# An antibody Fv at a helical site on nucleoside 2-deoxyribosyltransferase

An isoleucine projected from a helix of the target, nucleoside 2-deoxyribosyltransferase, and the second heavy-chain loop of an antibody Fv gathered around it. Mutants of this Fv were compared one at a time with the running best. All structures and outcomes were computed, so each shift in binding was a prediction and not a measurement.

Target sequence: MKIFKIYVCSPYSVFKDDKKKAREVAIKALAEANEYFNGDEKYELFSPVLNNSAYRNLSYPEVMAICLKQLDSCGAIFVPSEKTCDPDITQNSKGILMEMNHALINGYAIYDPGALFGAIEI

Starting Fv: VH: EVQLVQSGAEVKKPGSSVKVSCKASGGNFITLALSWVRQAPGQGLEWMGAIVLFYSDTNYAQKFQGRVTITADESTSTAYMELSSLRSEDTAVYYCARLSLRTGQMDYWGQGTLVTVSS VL: NFMLTQPHSVSESPGKTVTISCTRSSGDITSNPVQWYQQRPGSAPTTVIYENSKRPSGVPDRFSGSIDSSSNSASLTISGLKTEDEADYYCQSNDSEERQRVFGGGTKLTVL

A model of the two together, with the target as the first chain:
Amino acid sequence: MKIFKIYVCSPYSVFKDDKKKAREVAIKALAEANEYFNGDEKYELFSPVLNNSAYRNLSYPEVMAICLKQLDSCGAIFVPSEKTCDPDITQNSKGILMEMNHALINGYAIYDPGALFGAIEI
Amino acid sequence: EVQLVQSGAEVKKPGSSVKVSCKASGGNFITLALSWVRQAPGQGLEWMGAIVLFYSDTNYAQKFQGRVTITADESTSTAYMELSSLRSEDTAVYYCARLSLRTGQMDYWGQGTLVTVSS
Amino acid sequence: NFMLTQPHSVSESPGKTVTISCTRSSGDITSNPVQWYQQRPGSAPTTVIYENSKRPSGVPDRFSGSIDSSSNSASLTISGLKTEDEADYYCQSNDSEERQRVFGGGTKLTVL
């Protein structure tokens, strides 16, 4: 059975003074993605926020470069909806926008159930 | 509503380069991504590459890697596609098209730019 | 690298139904969404189907798209054919592994 890896993004920098909140939102994003895919075992969900929290001595561009390489290894991105957090926070996350544009330019599958980035294109 | 306006037709000699522009108006510059697609006379559509204008992040089709350069001017919301070492088989209509961030489709297309390569 | 293979041409009478196939040569057709573009002579392409089966606003519901995993293909179906449907049709999908956007070879639809 082929496993499809899904990169589940969530806001991080807006919660820089509250790492617990960033982790809580990332867990909620994973839960939303799992529900979206009906818990199907062929999908493997990956949270960059939860996985990369240990890179304390790297700059933001350096951490983003790691995240984009991880997105490359997944080949698919999931953007959480208002079920996970305030859509204004998600829509205005510079990190998520970079991840979404990277997925777009490389032709990766994009899952945006809340249509959050469609609204920004207006 | 996004509108894409391309530069005018060009006649080029073999071995030279061409640079086609695509100016976007409307829409949100931060999410603007453009794809370049060409079509030789009587032939099908052929993807050449794409750029996210705000980040100048690019992706090129394998066939054109090394000959194509896609750039953007943020201040004018304009993308440029430069194709070097032109040959007669590069004669085509060159289109720019917006890649939708939400759907990944090419949802708005420019009018096309005819590039003719002849001696 | 995969190819998307379409029939070179198809024809059918007004009022009838036509189906245009788009077969992916390697990898799974379901791994990336399939788009369909219509191009009339002298014009830029326009989208008639995106995300396998969705229609943009303004595209009539007689245009439909589907996926057949068993044949590794996508299909564009046009019912109630009208003479205005005479055009070239291209399927399109992405190769996530090679980071390429791939067009099918195109199908000329004639309405006789």

Residues are numbered sequentially along each chain, not by an antibody scheme. Binder residues are marked heavy or light, and all others belong to the target.

## 1. Heavy Ala50→Asp

Adding heavy Ala50→Asp to the binder was predicted to make binding far weaker. The alanine, in CDR-H2, had rested against target Ile105, which the aspartate only grazed. Heavy Ile30 also lost its contact with Leu97, and new light-chain contacts with Phe4, Gly75 and Ala109 did not compensate. A carboxylate beside an aliphatic side chain probably gave up water without finding a polar partner. The starting design remained the running best.

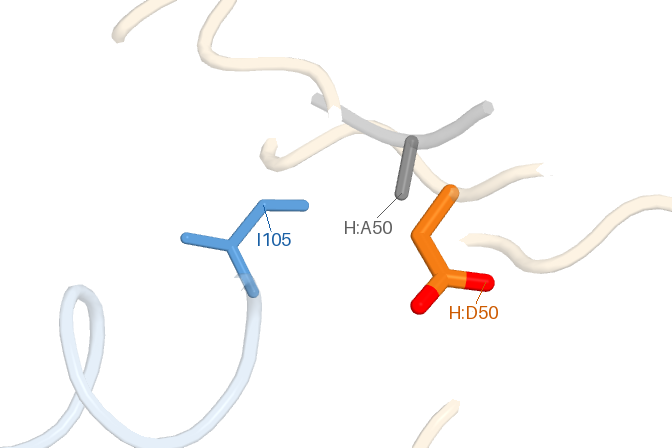
Heavy Ala50→Asp beside target Ile105, with the old side chain in gray, the new one in orange and the target in blue. The close-ups each come from a single predicted structure, whose polar contacts are dashed; only those that persist from model to model count as bonds in the text.

## 2. Heavy Ile30→Glu

Once the binder acquired heavy Ile30→Glu, the complex was expected to be more stable. In CDR-H1, the isoleucine had packed against target Leu97, whereas the glutamate hardly reached it. Heavy Thr31 took over that contact, heavy Asp57 met Ile105 and heavy Asn59 met Asn106, although light Asn94 lost its hydrogen bond to the Gly107 backbone. The gain may have come from this resettling, or from placing a negative charge near target Lys94. The change was carried forward.

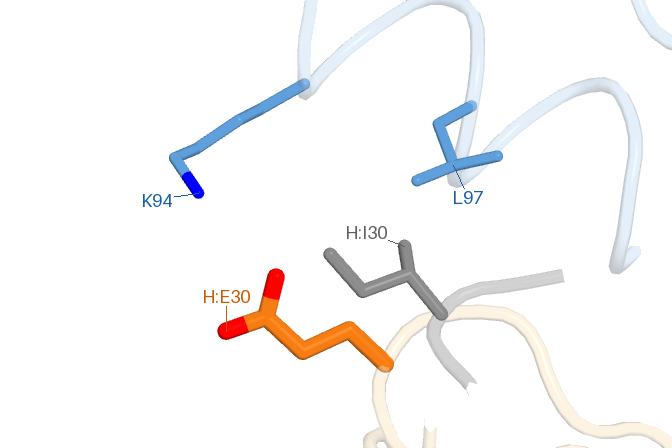
Heavy Ile30→Glu with target Lys94 and Leu97.

## 3. Heavy Asn59→His

Heavy Asn59→His gave what was predicted to be a poorer binder than the running best. Both side chains lay against target Ile105 and Asn106, but the hydrogen bond from this CDR-H2 position moved from the Ile105 backbone to Asn106. Heavy Leu101 also gained packing against Glu121. The compact amide probably suited the backbone geometry better than the bulkier ring, and the asparagine was kept.

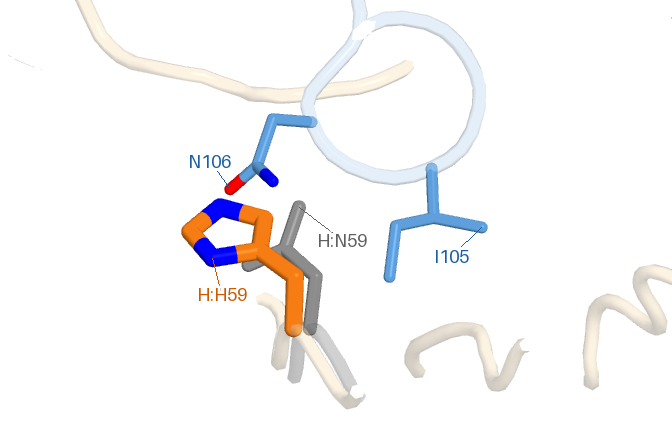
Heavy Asn59→His with target Ile105 and Asn106.

## 4. Heavy Tyr55→Ile

Built from the running best, the heavy Tyr55→Ile mutant was modelled as the weaker binder. Isoleucine at this CDR-H2 position leaned on target Met98, as tyrosine had, so the contacts did not explain the loss. A branched, wholly nonpolar side chain may have been less suited to the loop or its surroundings. The change was set aside.

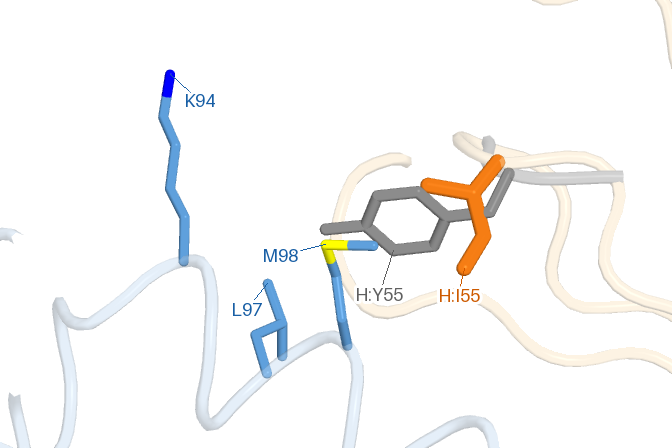
Heavy Tyr55→Ile with target Lys94, Leu97 and Met98.

## 5. Heavy Tyr55→Asp

With heavy Tyr55→Asp, the modelled complex seemed more tightly bound. The short aspartate all but gave up the contact with target Met98, and no new contact replaced it. Since isoleucine had kept that packing and fared worse, covering Met98 appeared to be worth little. A well-hydrated acid, drawn from a distance toward target Lys94, offered one explanation consistent with both mutants. This became the running best.

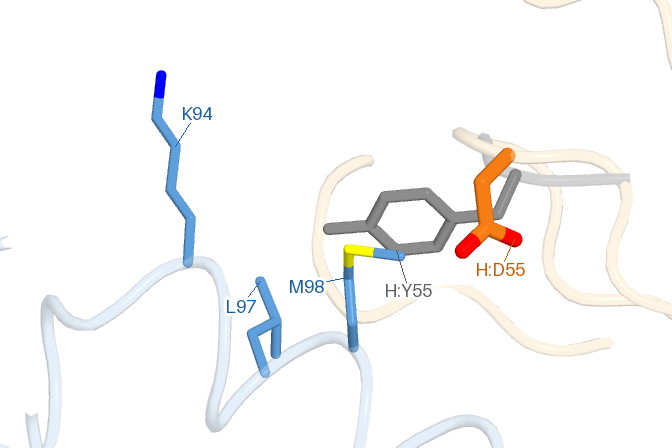
Heavy Tyr55→Asp with target Lys94, Leu97 and Met98.

## 6. Heavy Val52→Asp

Introducing heavy Val52→Asp was expected to weaken binding. The aspartate, also in CDR-H2, kept the valine's contacts with target Asn101 and Ile105, but heavy Asp57 and heavy Leu99 both came away from Ile105. As at heavy position 50, a charge pressed against this isoleucine was probably costly to desolvate, and here it seemed to loosen the surrounding packing too. The valine stayed.

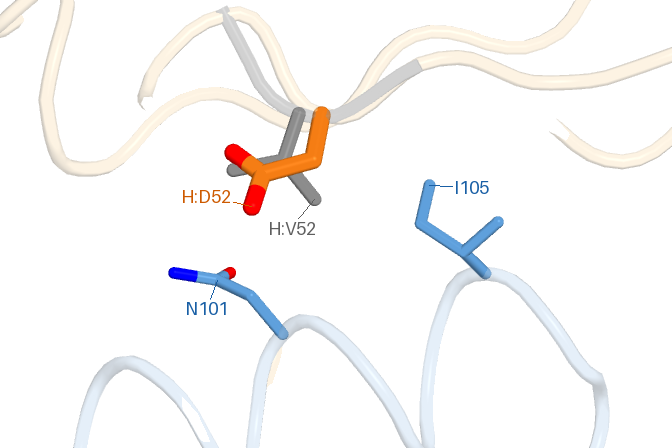
Heavy Val52→Asp with target Asn101 and Ile105.

## 7. Heavy Gly27→Asn

When the binder acquired heavy Gly27→Asn, the complex was computed to be about as stable as before. Glycine and asparagine alike only brushed target Glu121 from CDR-H1, which suggested that the added amide had little to engage. A salt bridge appeared elsewhere, between light Arg99 and target Asp72, without evident benefit. The running best was unchanged.

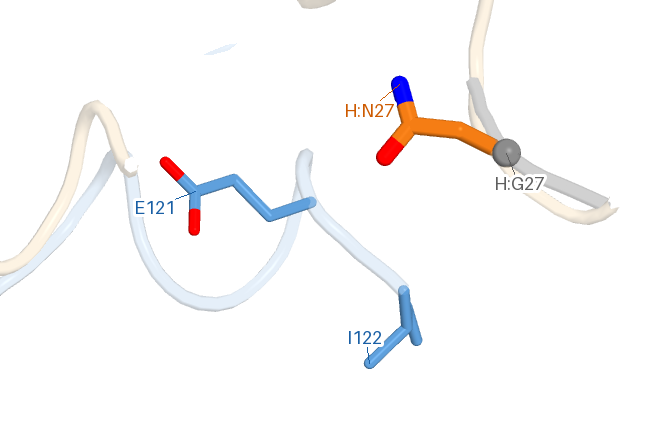
Heavy Gly27→Asn with target Glu121 and Ile122.

## 8. Light Arg99→Ile

Light Arg99→Ile yielded a far poorer predicted binder than the running best. The arginine, in CDR-L3, had lain against target Asn106 and Tyr108 and formed hydrogen bonds with both. The isoleucine could not be placed reliably, so its contacts remained uncertain. Its side chain had neither the reach nor the hydrogen-bond donors of arginine, a plausible cause of the loss. The change was dropped.

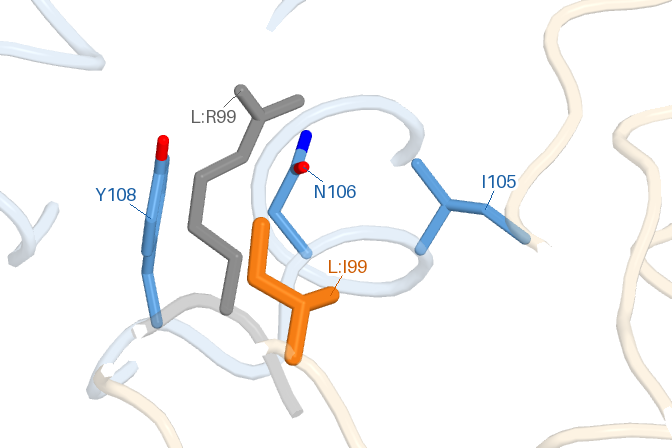
Light Arg99→Ile with target Ile105, Asn106 and Tyr108.

## 9. Light Arg99→Tyr

The light Arg99→Tyr mutant, made from the same running best, was computed to be much the weaker binder. Tyrosine still met target Tyr108 and formed a hydrogen bond to the Asp72 backbone, but it lost the hydrogen bond to Tyr108 and its hold on Asn106. Taken with the isoleucine result, this suggested that bulk could not replace a flexible, positively charged donor. The arginine was retained.

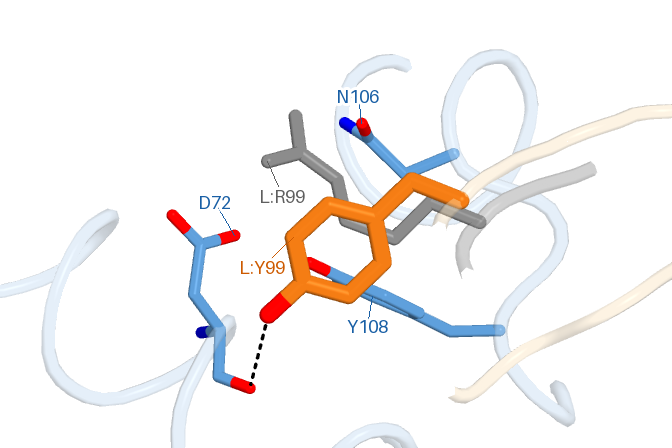
Light Arg99→Tyr with target Asp72, Asn106 and Tyr108.

## 10. Heavy Arg102→Asn

With heavy Arg102→Asn, the predicted complex seemed about as tightly bound as before. The arginine, in CDR-H3, had touched target Gly118, and the asparagine added Asp112 and Phe117. Heavy Ala33 met Leu104, while light Asp28 and light Ser31 reached Phe4. However, heavy Ala50 and heavy Asp57 left Ile105, and the aspartate lost its hydrogen bond to His102. Gains and losses apparently cancelled, and the change was not kept.

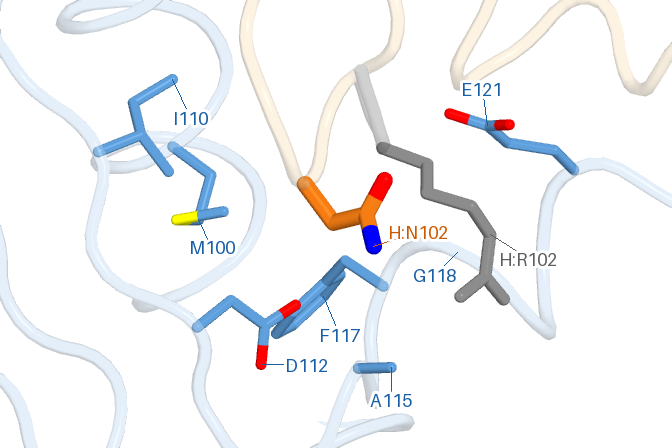
Heavy Arg102→Asn with target residues including Asp112, Ala115, Phe117 and Gly118.

## 11. Heavy Leu101→Lys

Putting heavy Leu101→Lys into the binder was predicted to weaken binding. From CDR-H3, the leucine had nestled among target Met100, Leu104 and Phe117. Lysine lost Met100 but formed a hydrogen bond to Asn101 and engaged Glu121 through packing and a backbone hydrogen bond. Elsewhere, the light chain gained polar links to Gly107 and Asp72, while packing was lost between heavy Asn59 and Asn106 and between light Arg99 and Tyr108. The added polar contacts probably could not repay the cost of a charge on a hydrophobic patch. The leucine stayed.

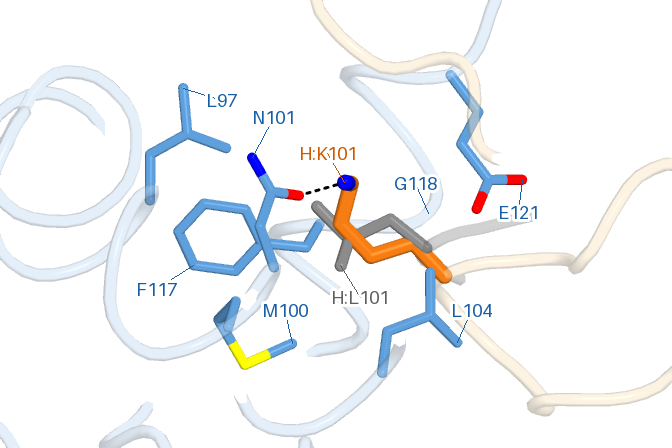
Heavy Leu101→Lys with target residues including Met100, Asn101, Leu104, Phe117 and Glu121.

## 12. Heavy Ala33→Ser

After the binder acquired heavy Ala33→Ser, the complex was expected to be roughly as stable as before. Both residues sat in CDR-H1 at the very limit of contact with target Asn101, Leu104 and Ile105. The hydroxyl seemed to fit without finding a partner on the target, and the change was not carried forward.

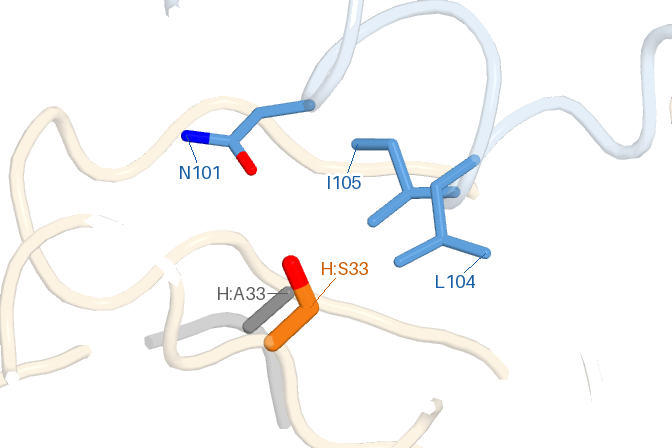
Heavy Ala33→Ser with target Asn101, Leu104 and Ile105.

## 13. Heavy Asn28→Lys

Heavy Asn28→Lys left predicted binding on par with the running best. The asparagine, in CDR-H1, had rested on target Glu121, and the lysine lay against Ile120 instead. No salt bridge formed despite the neighboring acid, so one contact seemed simply to replace another. The asparagine remained.

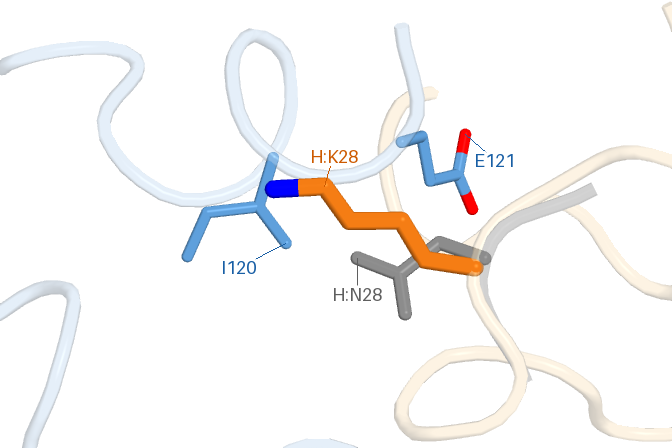
Heavy Asn28→Lys with target Ile120 and Glu121.

## 14. Heavy Phe29→Ile

Derived from the running best, the heavy Phe29→Ile mutant was modelled as the stronger binder. Neither side chain made a lasting contact with the target, and the only difference elsewhere was that heavy Leu101 drew away from Phe117. The contacts therefore did not explain the gain, although a smaller residue may have let CDR-H1 settle more favorably. The change was kept.

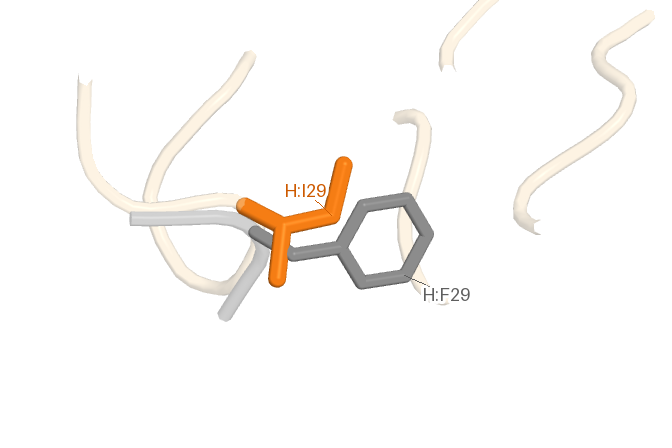
Heavy Phe29→Ile, with no target residue near enough to be drawn.

## The resulting design and the demands of the site

The best design overall carried heavy Phe29→Ile/Ile30→Glu/Tyr55→Asp and was predicted to bind far better than the start. In its confidently modelled interface, heavy Glu30 formed a salt bridge with target Lys94, lay against Leu97 and made a backbone hydrogen bond to Asn101.

Final Fv: VH: EVQLVQSGAEVKKPGSSVKVSCKASGGNIETLALSWVRQAPGQGLEWMGAIVLFDSDTNYAQKFQGRVTITADESTSTAYMELSSLRSEDTAVYYCARLSLRTGQMDYWGQGTLVTVSS VL: NFMLTQPHSVSESPGKTVTISCTRSSGDITSNPVQWYQQRPGSAPTTVIYENSKRPSGVPDRFSGSIDSSSNSASLTISGLKTEDEADYYCQSNDSEERQRVFGGGTKLTVL

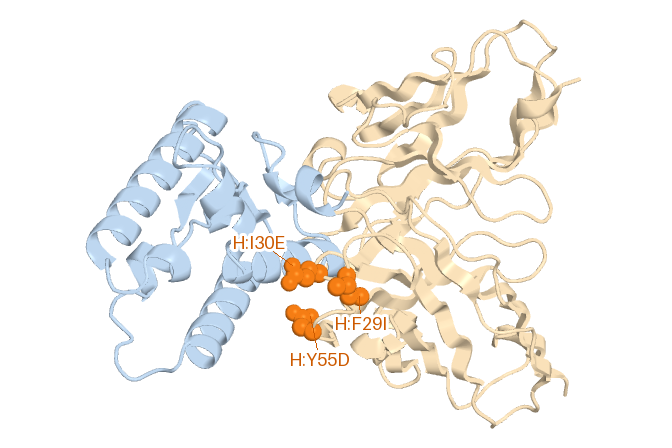
The whole final complex, with the target in pale blue, the binder in pale orange and the side chains that differ from the start as orange spheres.

The predictions favored a nonpolar center, with alanine at heavy 50 and valine at heavy 52 against target Ile105, and leucine at heavy 101 against Met100 and Leu104. Beside it they favored specific hydrogen-bonding groups: asparagine at heavy 59 for the Ile105 backbone and, especially, arginine at light 99 for Asn106 and Tyr108. Heavy Arg98 and heavy Ser100 held Glu121, and light Ser96 and light Arg101 bonded to the target backbone, but these positions were never varied.

Acids were preferred at heavy 30 and 55, near target Lys94, and isoleucine was preferred to phenylalanine at heavy 29, away from direct contact. Heavy 27, 28, 33 and 102 each tolerated the one change tried. The predictions argued against putting charge into the nonpolar center, and against replacing heavy Asn59 or light Arg99, even with a side chain that offered a hydrogen bond of its own.